The target is the DUF3055 domain-containing protein from Alicyclobacillus cycloheptanicus.

Target sequence: MTTDSRPVPPLAAGLASAASAHVGKDETMQSDAILYDDTEQTSTRFVGYTGDHSRFDVAITTTDHFYGKKLVFVIQSGRTAIMNDDDAANLAYVMDIFNIQDEAEGAELSEFLQANL

Starting minibinder: NSSDEMNVSAENMPIVILLFLLQHHFFKKLEEAEAEAEGDEEREEQLEEVRDALNTIQKRHSSLLRKPGASSSEFYQVYNMLMVVADWFKNN

The predicted pose of the binder on its target:
């Protein structure tokens, strides 16, 4: 960024500093206040599925928070992800994100999500 | 969505979800502030700077979402950028 002789506005200066810092989980600032508190009326599907190779229970939430992607919770994995049907079509991605080791199980979940997202 | 697929590891999914929640919150808060500021030219100029900051944060987050092997540190840098905006709202 090229600067002139005028002071940089505090917001822009703070943003630039934050963008270049090396950070980890333990370096977040302590606060006794609510950081955010947003209420949204949503629709959530809870679906249990038993396939030839897999057994999984999912919650699929339609929400405005993720730019058209849905929030997918796969209970057996303990994992939640932001996905749409295109993301679900990527088998390797589905297996990685939900910690699935068996390709047959992963394929069944991928096909289920493609049909239901 | 043909070329906008996310490339987010399982390790980074929790911070990515948090970053989306924070972005949604502050864009909504900004929209509300902009509506209240109608007719107040000085306030409108301040809020335009905040919108520029949030757009910068969104672009950086979007870039990381598509980057193979993006580190958790890179996502936490976005978190810290969002905390700068949070502090601005707290004081303004």
């Amino acid at each position: 960024m090229t600067t002139d002789s005028r002071p940089v506005p505090p917001l822009a200066a703070g943003l630039a500093s934050a963008a270049s810092a090396h950070v980890g989980k333990d370096e977040t600032m302590q606060s006794d206040a609510i950081l955010y508190d947003d209420t949204e009326q949503t629709s959530t599907r809870f679906v249990g599925y038993t396939g030839d190779h897999s057994r999984f229970d999912v919650a699929i939430t339609t929400t405005d928070h993720f730019y058209g992607k849905k929030l997918v919770f796969v209970i057996q994995s303990g994992r939640t992800a932001i996905m749409n049907d295109d993301d679900a079509a990527n088998l390797a991605y589905v297996m990685d994100i939900f910690n699935i080791q068996d390709e047959a199980e992963g394929a069944e979940l991928s096909e289920f999500l493609q049909a239901n997202l | 969505n043909s070329s906008d697929e996310m490339n987010v590891s399982a390790e980074n999914m929790p911070i990515v979800i948090l970053l989306f929640l924070l972005q949604h919150h502050f864009f909504k808060k900004l929209e509300e502030a902009e509506a209240e500021a109608e007719g107040d030219e000085e306030r409108e100029e301040q809020l335009e700077e905040v919108r520029d900051a949030l757009n910068t944060i969104q672009k950086r987050h979007s870039s990381l979402l598509r980057k193979p092997g993006a580190s958790s540190s890179e996502f936490y840098q976005v978190y810290n950028m969002l905390m700068v905006v949070a502090d601005w709202f707290k004081n303004n």

All structures here are computed, and every gain, loss or tie is likewise an estimate rather than a measurement.

Step 1 makes two mutations in the binder's first helix, L21P and H24R, and scores above the starting design. Leu21 lies against the target's Tyr36, His65 and Phe66, whereas proline sits against Asp38 and His65. Arg24 trades histidine's contact with target Asp64 for one with Asp38 and adds a hydrogen bond to His65. A positive side chain plausibly suits this acidic patch, while proline is an unusual fit inside a helix.

Elsewhere, the binder's Val8 gains a backbone hydrogen bond to target Tyr93, and several hydrophobic contacts are rearranged. Neither mutation can take the credit alone, and both carry forward in the incumbent, the best design so far.

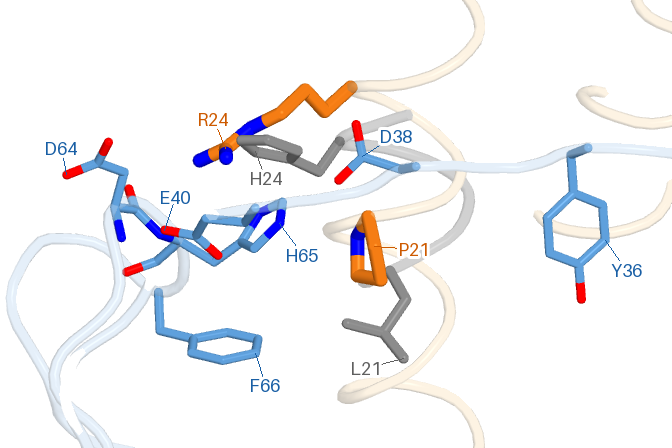
H24R and L21P near target Tyr36, Asp38, Glu40 and His65, with old side chains gray, new ones orange and target residues blue. In every panel, a dashed line is a polar contact in that particular model; a bond that most other predictions lack is treated as absent in the text.

Step 2 tries A10E, and computed binding drops sharply. Ala10, in the first helix, rests on the target's Ile97, but with glutamate there the complex can no longer be modelled with confidence. A larger, charged group is probably a poor match for this hydrophobic contact, and nearby target Asp96 could repel it. Alanine stays.

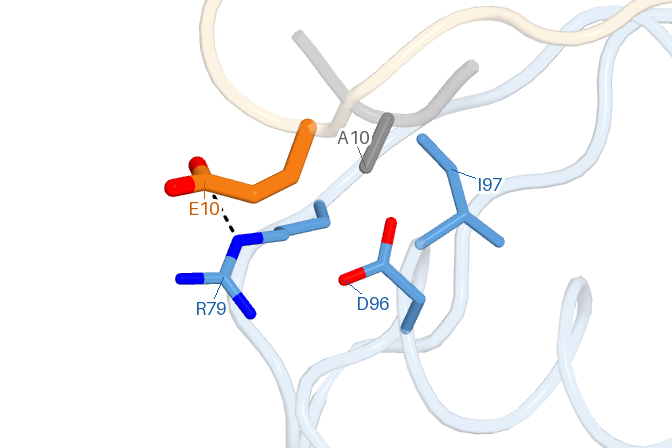
A10E with target Arg79, Asp96 and Ile97.

Step 3 pairs I17F with N80R and scores far below the incumbent. Ile17, in the first helix, nestles among the target's Leu71, Thr80 and Ile82, while Asn80, in the third, only grazes target Ala18. The mutant has no reliable placement to inspect. An aromatic ring may be too bulky for the isoleucine's site, but the new arginine could also be responsible, and both are dropped.

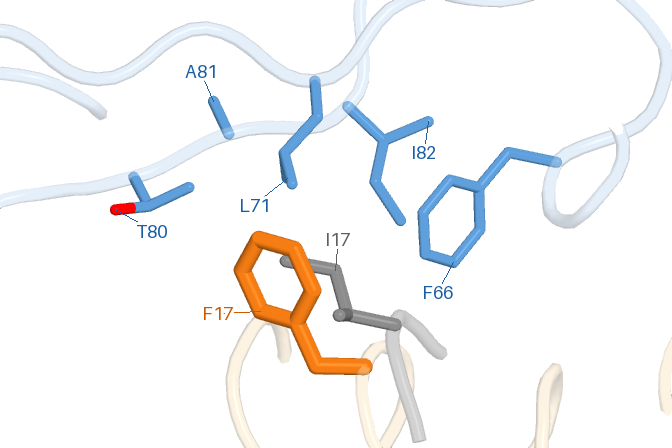
I17F with target Phe66, Leu71, Thr80 and Ile82.

In step 4, L18A and V84L together send computed binding a long way down. In the incumbent, Leu18 of the first helix leans on target Tyr36, and Val84 of the third meets target Gly14. Alanine takes away hydrophobic surface, and leucine adds bulk where the approach to a glycine may be tight. With no dependable model of the mutant complex, these remain guesses, and the pair is discarded.

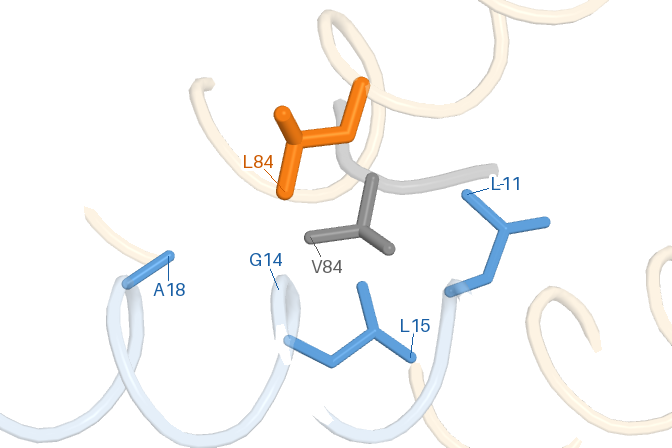
V84L with target Leu11, Gly14, Leu15 and Ala18.

Step 5, S62A in the second helix, scores level with the incumbent. Serine and alanine both just brush the target's Tyr67, so the hydroxyl seems to contribute little. Ser62 is retained.

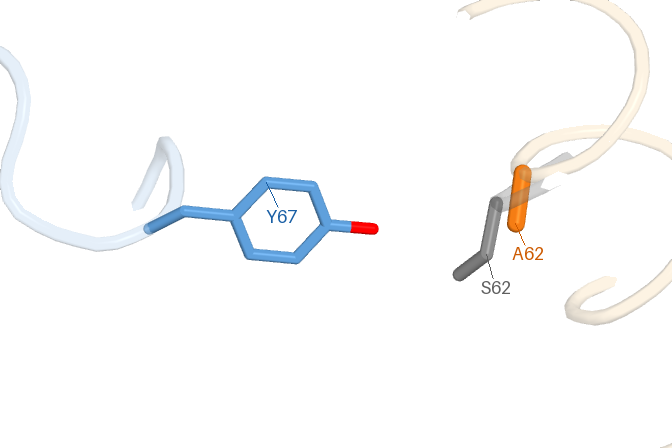
S62A beside target Tyr67.

Step 6 combines H25R and A86Y, and the design lands far below the incumbent. His25, in the first helix, lies against target Tyr36 and Asp37 and hydrogen bonds to the backbone of Asp37. Ala86, in the third, has no lasting target contact. Arginine may be unable to copy histidine's geometry despite the acidic surroundings, or tyrosine may crowd the fold. The mutant's position on the target is too uncertain to tell, and neither mutation is kept.

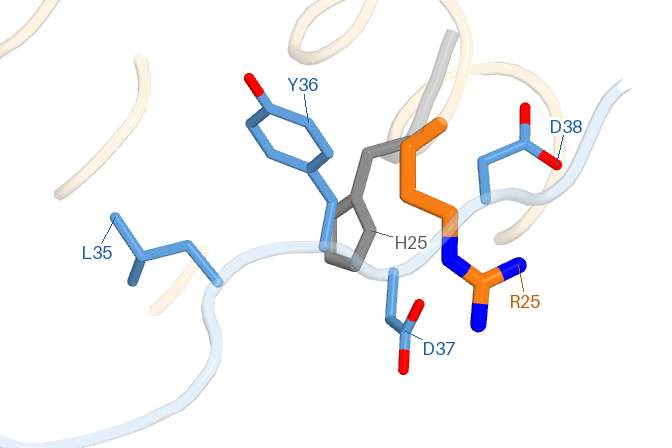
H25R with target Leu35, Tyr36, Asp37 and Asp38.

With L18P and M83E in step 7, computed binding falls steeply. Binder residues Leu18 and Met83 both touch the target's Tyr36, from the first and third helices respectively, and the mutant yields no trustworthy complex. A second proline close to Pro21 could distort the helix, while glutamate puts a charge where a nonpolar side chain meets the ring. Either might do the damage, so the incumbent stands.

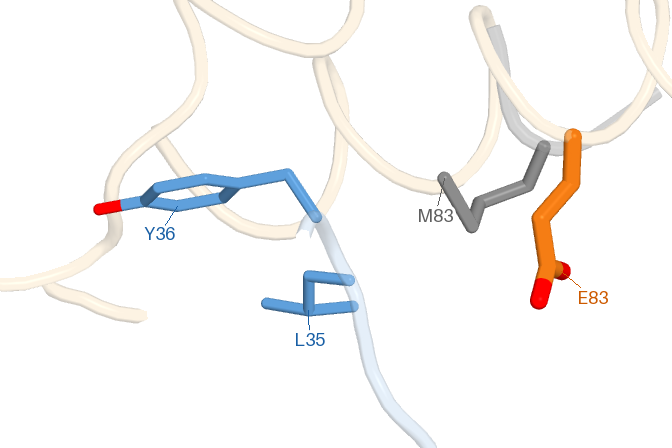
M83E with target Leu35 and Tyr36.

Step 8 introduces M81W in the third helix, and computed binding goes up. Methionine contacts the target's Leu15 and Ala18, whereas tryptophan reaches Pro10 and Leu11. Its broad ring may cover this hydrophobic stretch better, enough to offset the lost contact between binder Gln77 and target Ala19. Trp81 joins the incumbent.

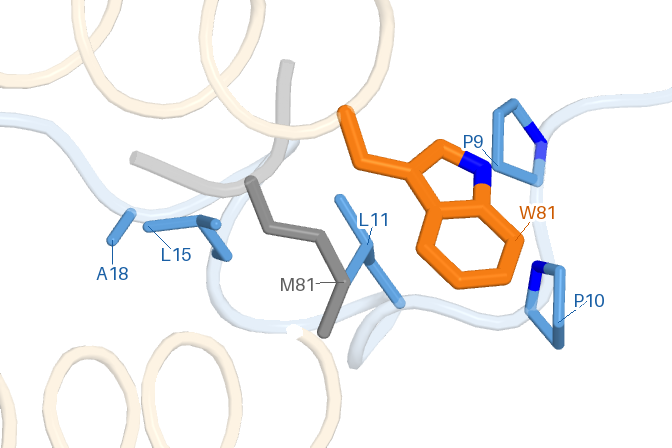
M81W with target Pro10, Leu11, Leu15 and Ala18.

Step 9 is L22V, in the first helix, and it scores far above the incumbent. Both side chains sit against target Tyr36, and the one new contact is elsewhere, between binder Val84 and target Leu15. The shorter valine may let the helices settle more comfortably on the target, though the contacts hardly explain so large a gain. Val22 carries forward.

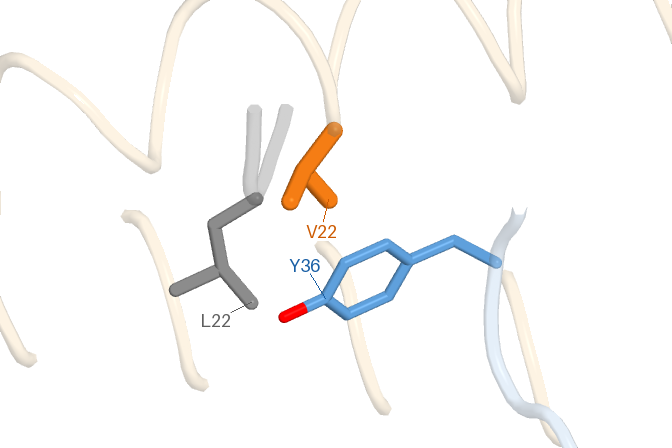
L22V beside target Tyr36.

Step 10 applies P21M and R60A, and computed binding goes down heavily. Pro21 is tucked against the target's Asp38 and His65, while Arg60, in the second helix, has no consistent partner on the target by this stage. No convincing bound arrangement emerges. Proline's compact shape or its effect on the backbone may matter, but an indirect role for Arg60 cannot be excluded. Both original residues stay.

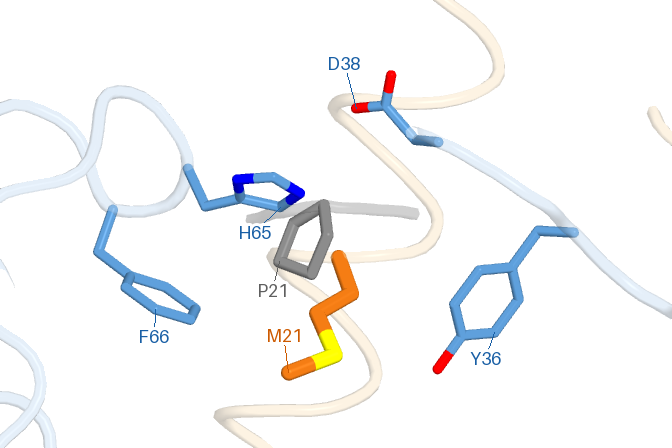
P21M with target Tyr36, Asp38, His65 and Phe66.

For step 11, I57V in the second helix leaves computed binding essentially unchanged. Ile57 touches target Leu15 in the starting design, but now neither it nor valine engages the target steadily, which may be why trimming a carbon matters so little. Binder Met6 loses its contact with target Tyr67 at no evident cost. Ile57 remains.

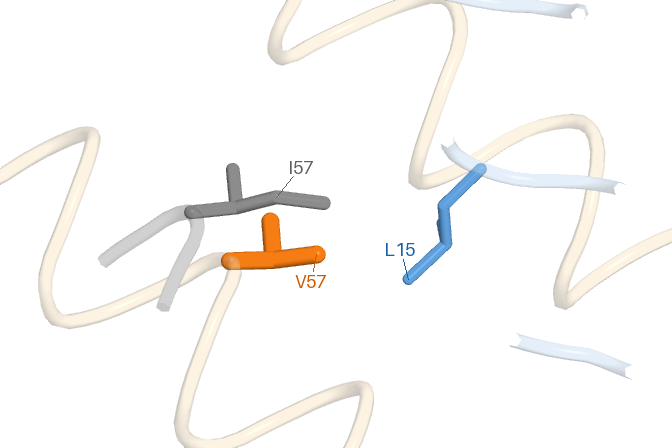
I57V near target Leu15.

Step 12, V85I in the third helix, ties with the incumbent. Valine makes no regular target contact, and the longer isoleucine only skims the target's Leu11 and Leu15. Binder Val50 meanwhile loses touch with that same Leu11. So slight an extension seems to buy nothing, and it is not adopted.

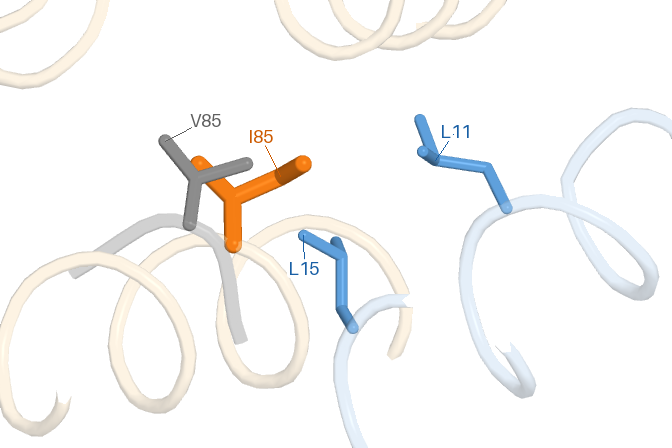
V85I with target Leu11 and Leu15.

Step 13 tests L18Q, which scores about the same as the incumbent. Leucine's nonpolar contact with target Tyr36 gives way to a hydrogen bond from glutamine. The binder's Tyr76 also picks up target Val23, and its Gln77 and Trp81 hydrogen bond to the target backbone at Ala19 and Leu15. Position 18 therefore need not be hydrophobic, perhaps because tyrosine offers both a ring and a hydroxyl. The added bonds bring no net gain, so Leu18 stays.

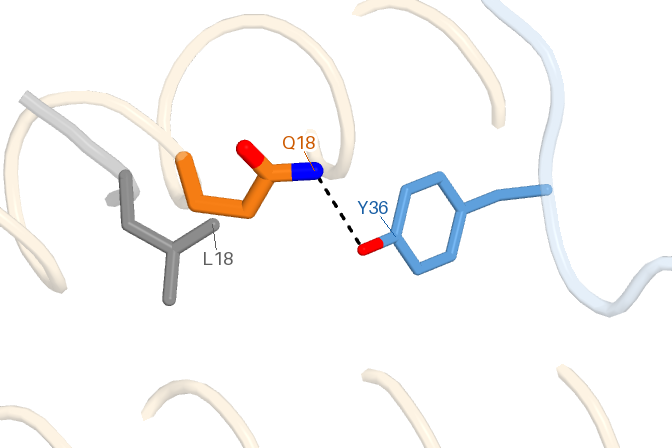
L18Q beside target Tyr36.

In step 14, S2Y makes no real difference to computed binding. Serine and tyrosine both contact the target's Tyr67 from the binder's N-terminal loop. That loop may be too mobile to profit from an extra ring, and serine is kept.

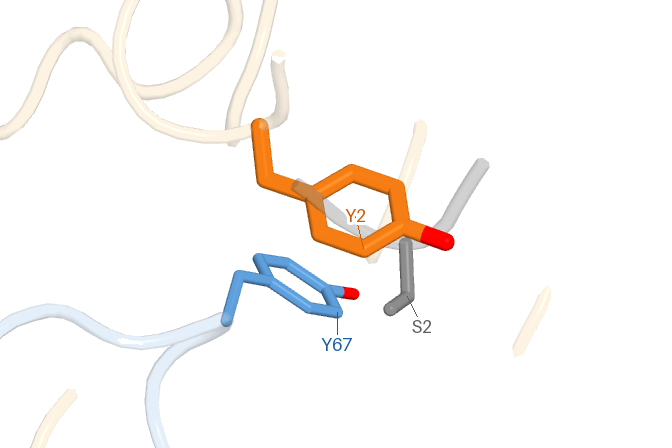
S2Y beside target Tyr67, with the old binder overlaid on the new pose.

Step 15 joins S3A to N91A and scores on a par with the incumbent. Ser3, in the same loop, has only a glancing contact with target Tyr67, while alanine lies against target Lys69 and hydrogen bonds to it through the backbone. Position 91, at the end of the third helix, stays clear of the target either way. Both sites look peripheral, and the pair is left out.

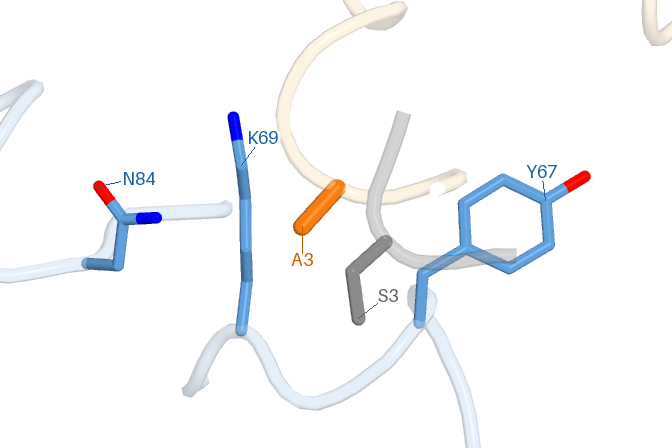
S3A with target Tyr67, Lys69 and Asn84.

Step 16 makes H25Q alone, and computed binding goes down. Glutamine still touches the target's Tyr36 and Asp37 and adds Asp38, but histidine's hydrogen bond to the Asp37 backbone is gone. Target Asp38 also loses its contact with binder Arg24 and its salt bridge with binder Lys28.

Further away, binder Val50 leaves target Leu11, and binder Trp81 gains a hydrogen bond to the backbone of target Leu15. Histidine probably helps organize the polar network around it, which would also fit the drop in step 6. His25 is retained.

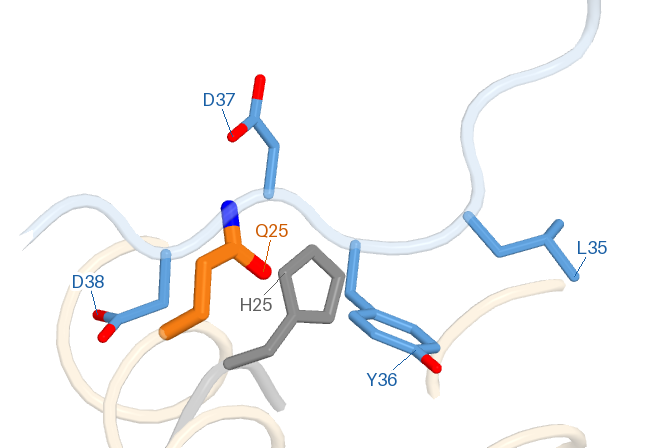
H25Q with target Leu35, Tyr36, Asp37 and Asp38.

At step 17, computed binding holds steady with M6W. Methionine and tryptophan reach from the N-terminal loop to the same target residues, Tyr67, Lys69 and Ile82. The site appears to accept either large hydrophobic side chain without rewarding the extra size, so Met6 stays.

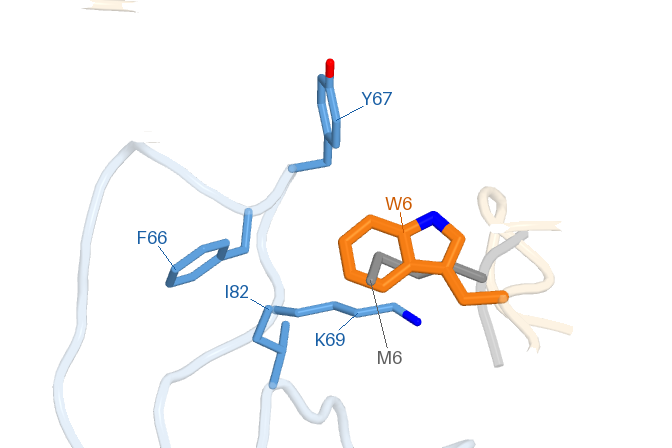
M6W with target Phe66, Tyr67, Lys69 and Ile82.

Step 18 couples L65R with M83P and scores far below the incumbent. Position 65, in the second helix, only grazes target Tyr67 before and after. Met83 spans the target's Leu35 and Tyr36, but proline keeps just Leu35, and the binder shifts on the target.

Binder Asp4 now meets target Tyr67 and Lys69, and binder Ala86 meets target Leu35, while the binder's Met6 and Val50 lose target Tyr67 and Leu11 respectively. Proline may disturb the third helix, or arginine may unsettle the second. The two effects cannot be separated, and neither mutation is kept.

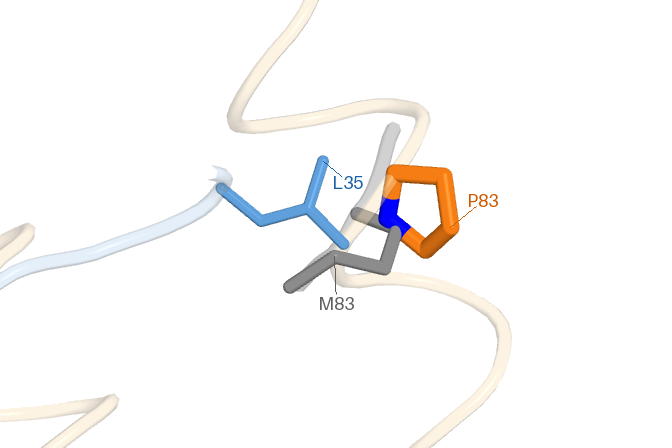
M83P beside target Leu35, with the old binder overlaid on the new pose.

The best design overall is the one from step 9, carrying L21P, L22V, H24R and M81W. It scores far above the start, and its interface is predicted with confidence.

Final sequence: NSSDEMNVSAENMPIVILLFPVQRHFFKKLEEAEAEAEGDEEREEQLEEVRDALNTIQKRHSSLLRKPGASSSEFYQVYNWLMVVADWFKNN

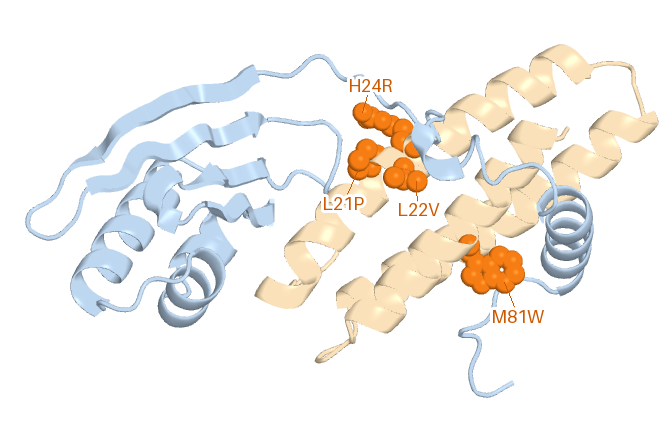
The whole final complex, with the target pale blue, the binder pale orange and the side chains that differ from the start as orange spheres.

For this target, the predictions favor an interface built mainly on the binder's first helix and the loop before it. Binder Met6, Ala10, Met13 and Ile17 cover the hydrophobic surface formed by target Leu71, Ile82 and Ile97, and binder Phe20 lies on target His65, Phe66 and Tyr67. Position 10 is best left small and uncharged, while position 6 accepts methionine or tryptophan.

Around target Tyr36, the models prefer a compact valine at binder position 22, allow leucine or glutamine at 18, and place binder Phe26 and Met83 alongside. The neighboring acidic loop calls for positive charge and well-placed hydrogen bonds. Next to Pro21, the binder's Arg24 forms salt bridges with target Asp38 and Glu40, its Lys28 pairs with Asp38, and its His25 holds the backbone of Asp37.

The target's Leu11 and Leu15 take nonpolar partners, here binder Val50, Ala53, Val84 and Trp88. Tryptophan is also favored at binder position 81, although it is not among the steady contacts of the final model.

The clearest mutations to avoid are glutamate at 10 and glutamine at 25. Extra bulk at 17 or 84, a replacement for Pro21, and proline or glutamate at 83 deserve caution, though each is seen only alongside a second mutation. The changes tried in the N-terminal loop and at the fringe of the interface leave predicted binding about where it was.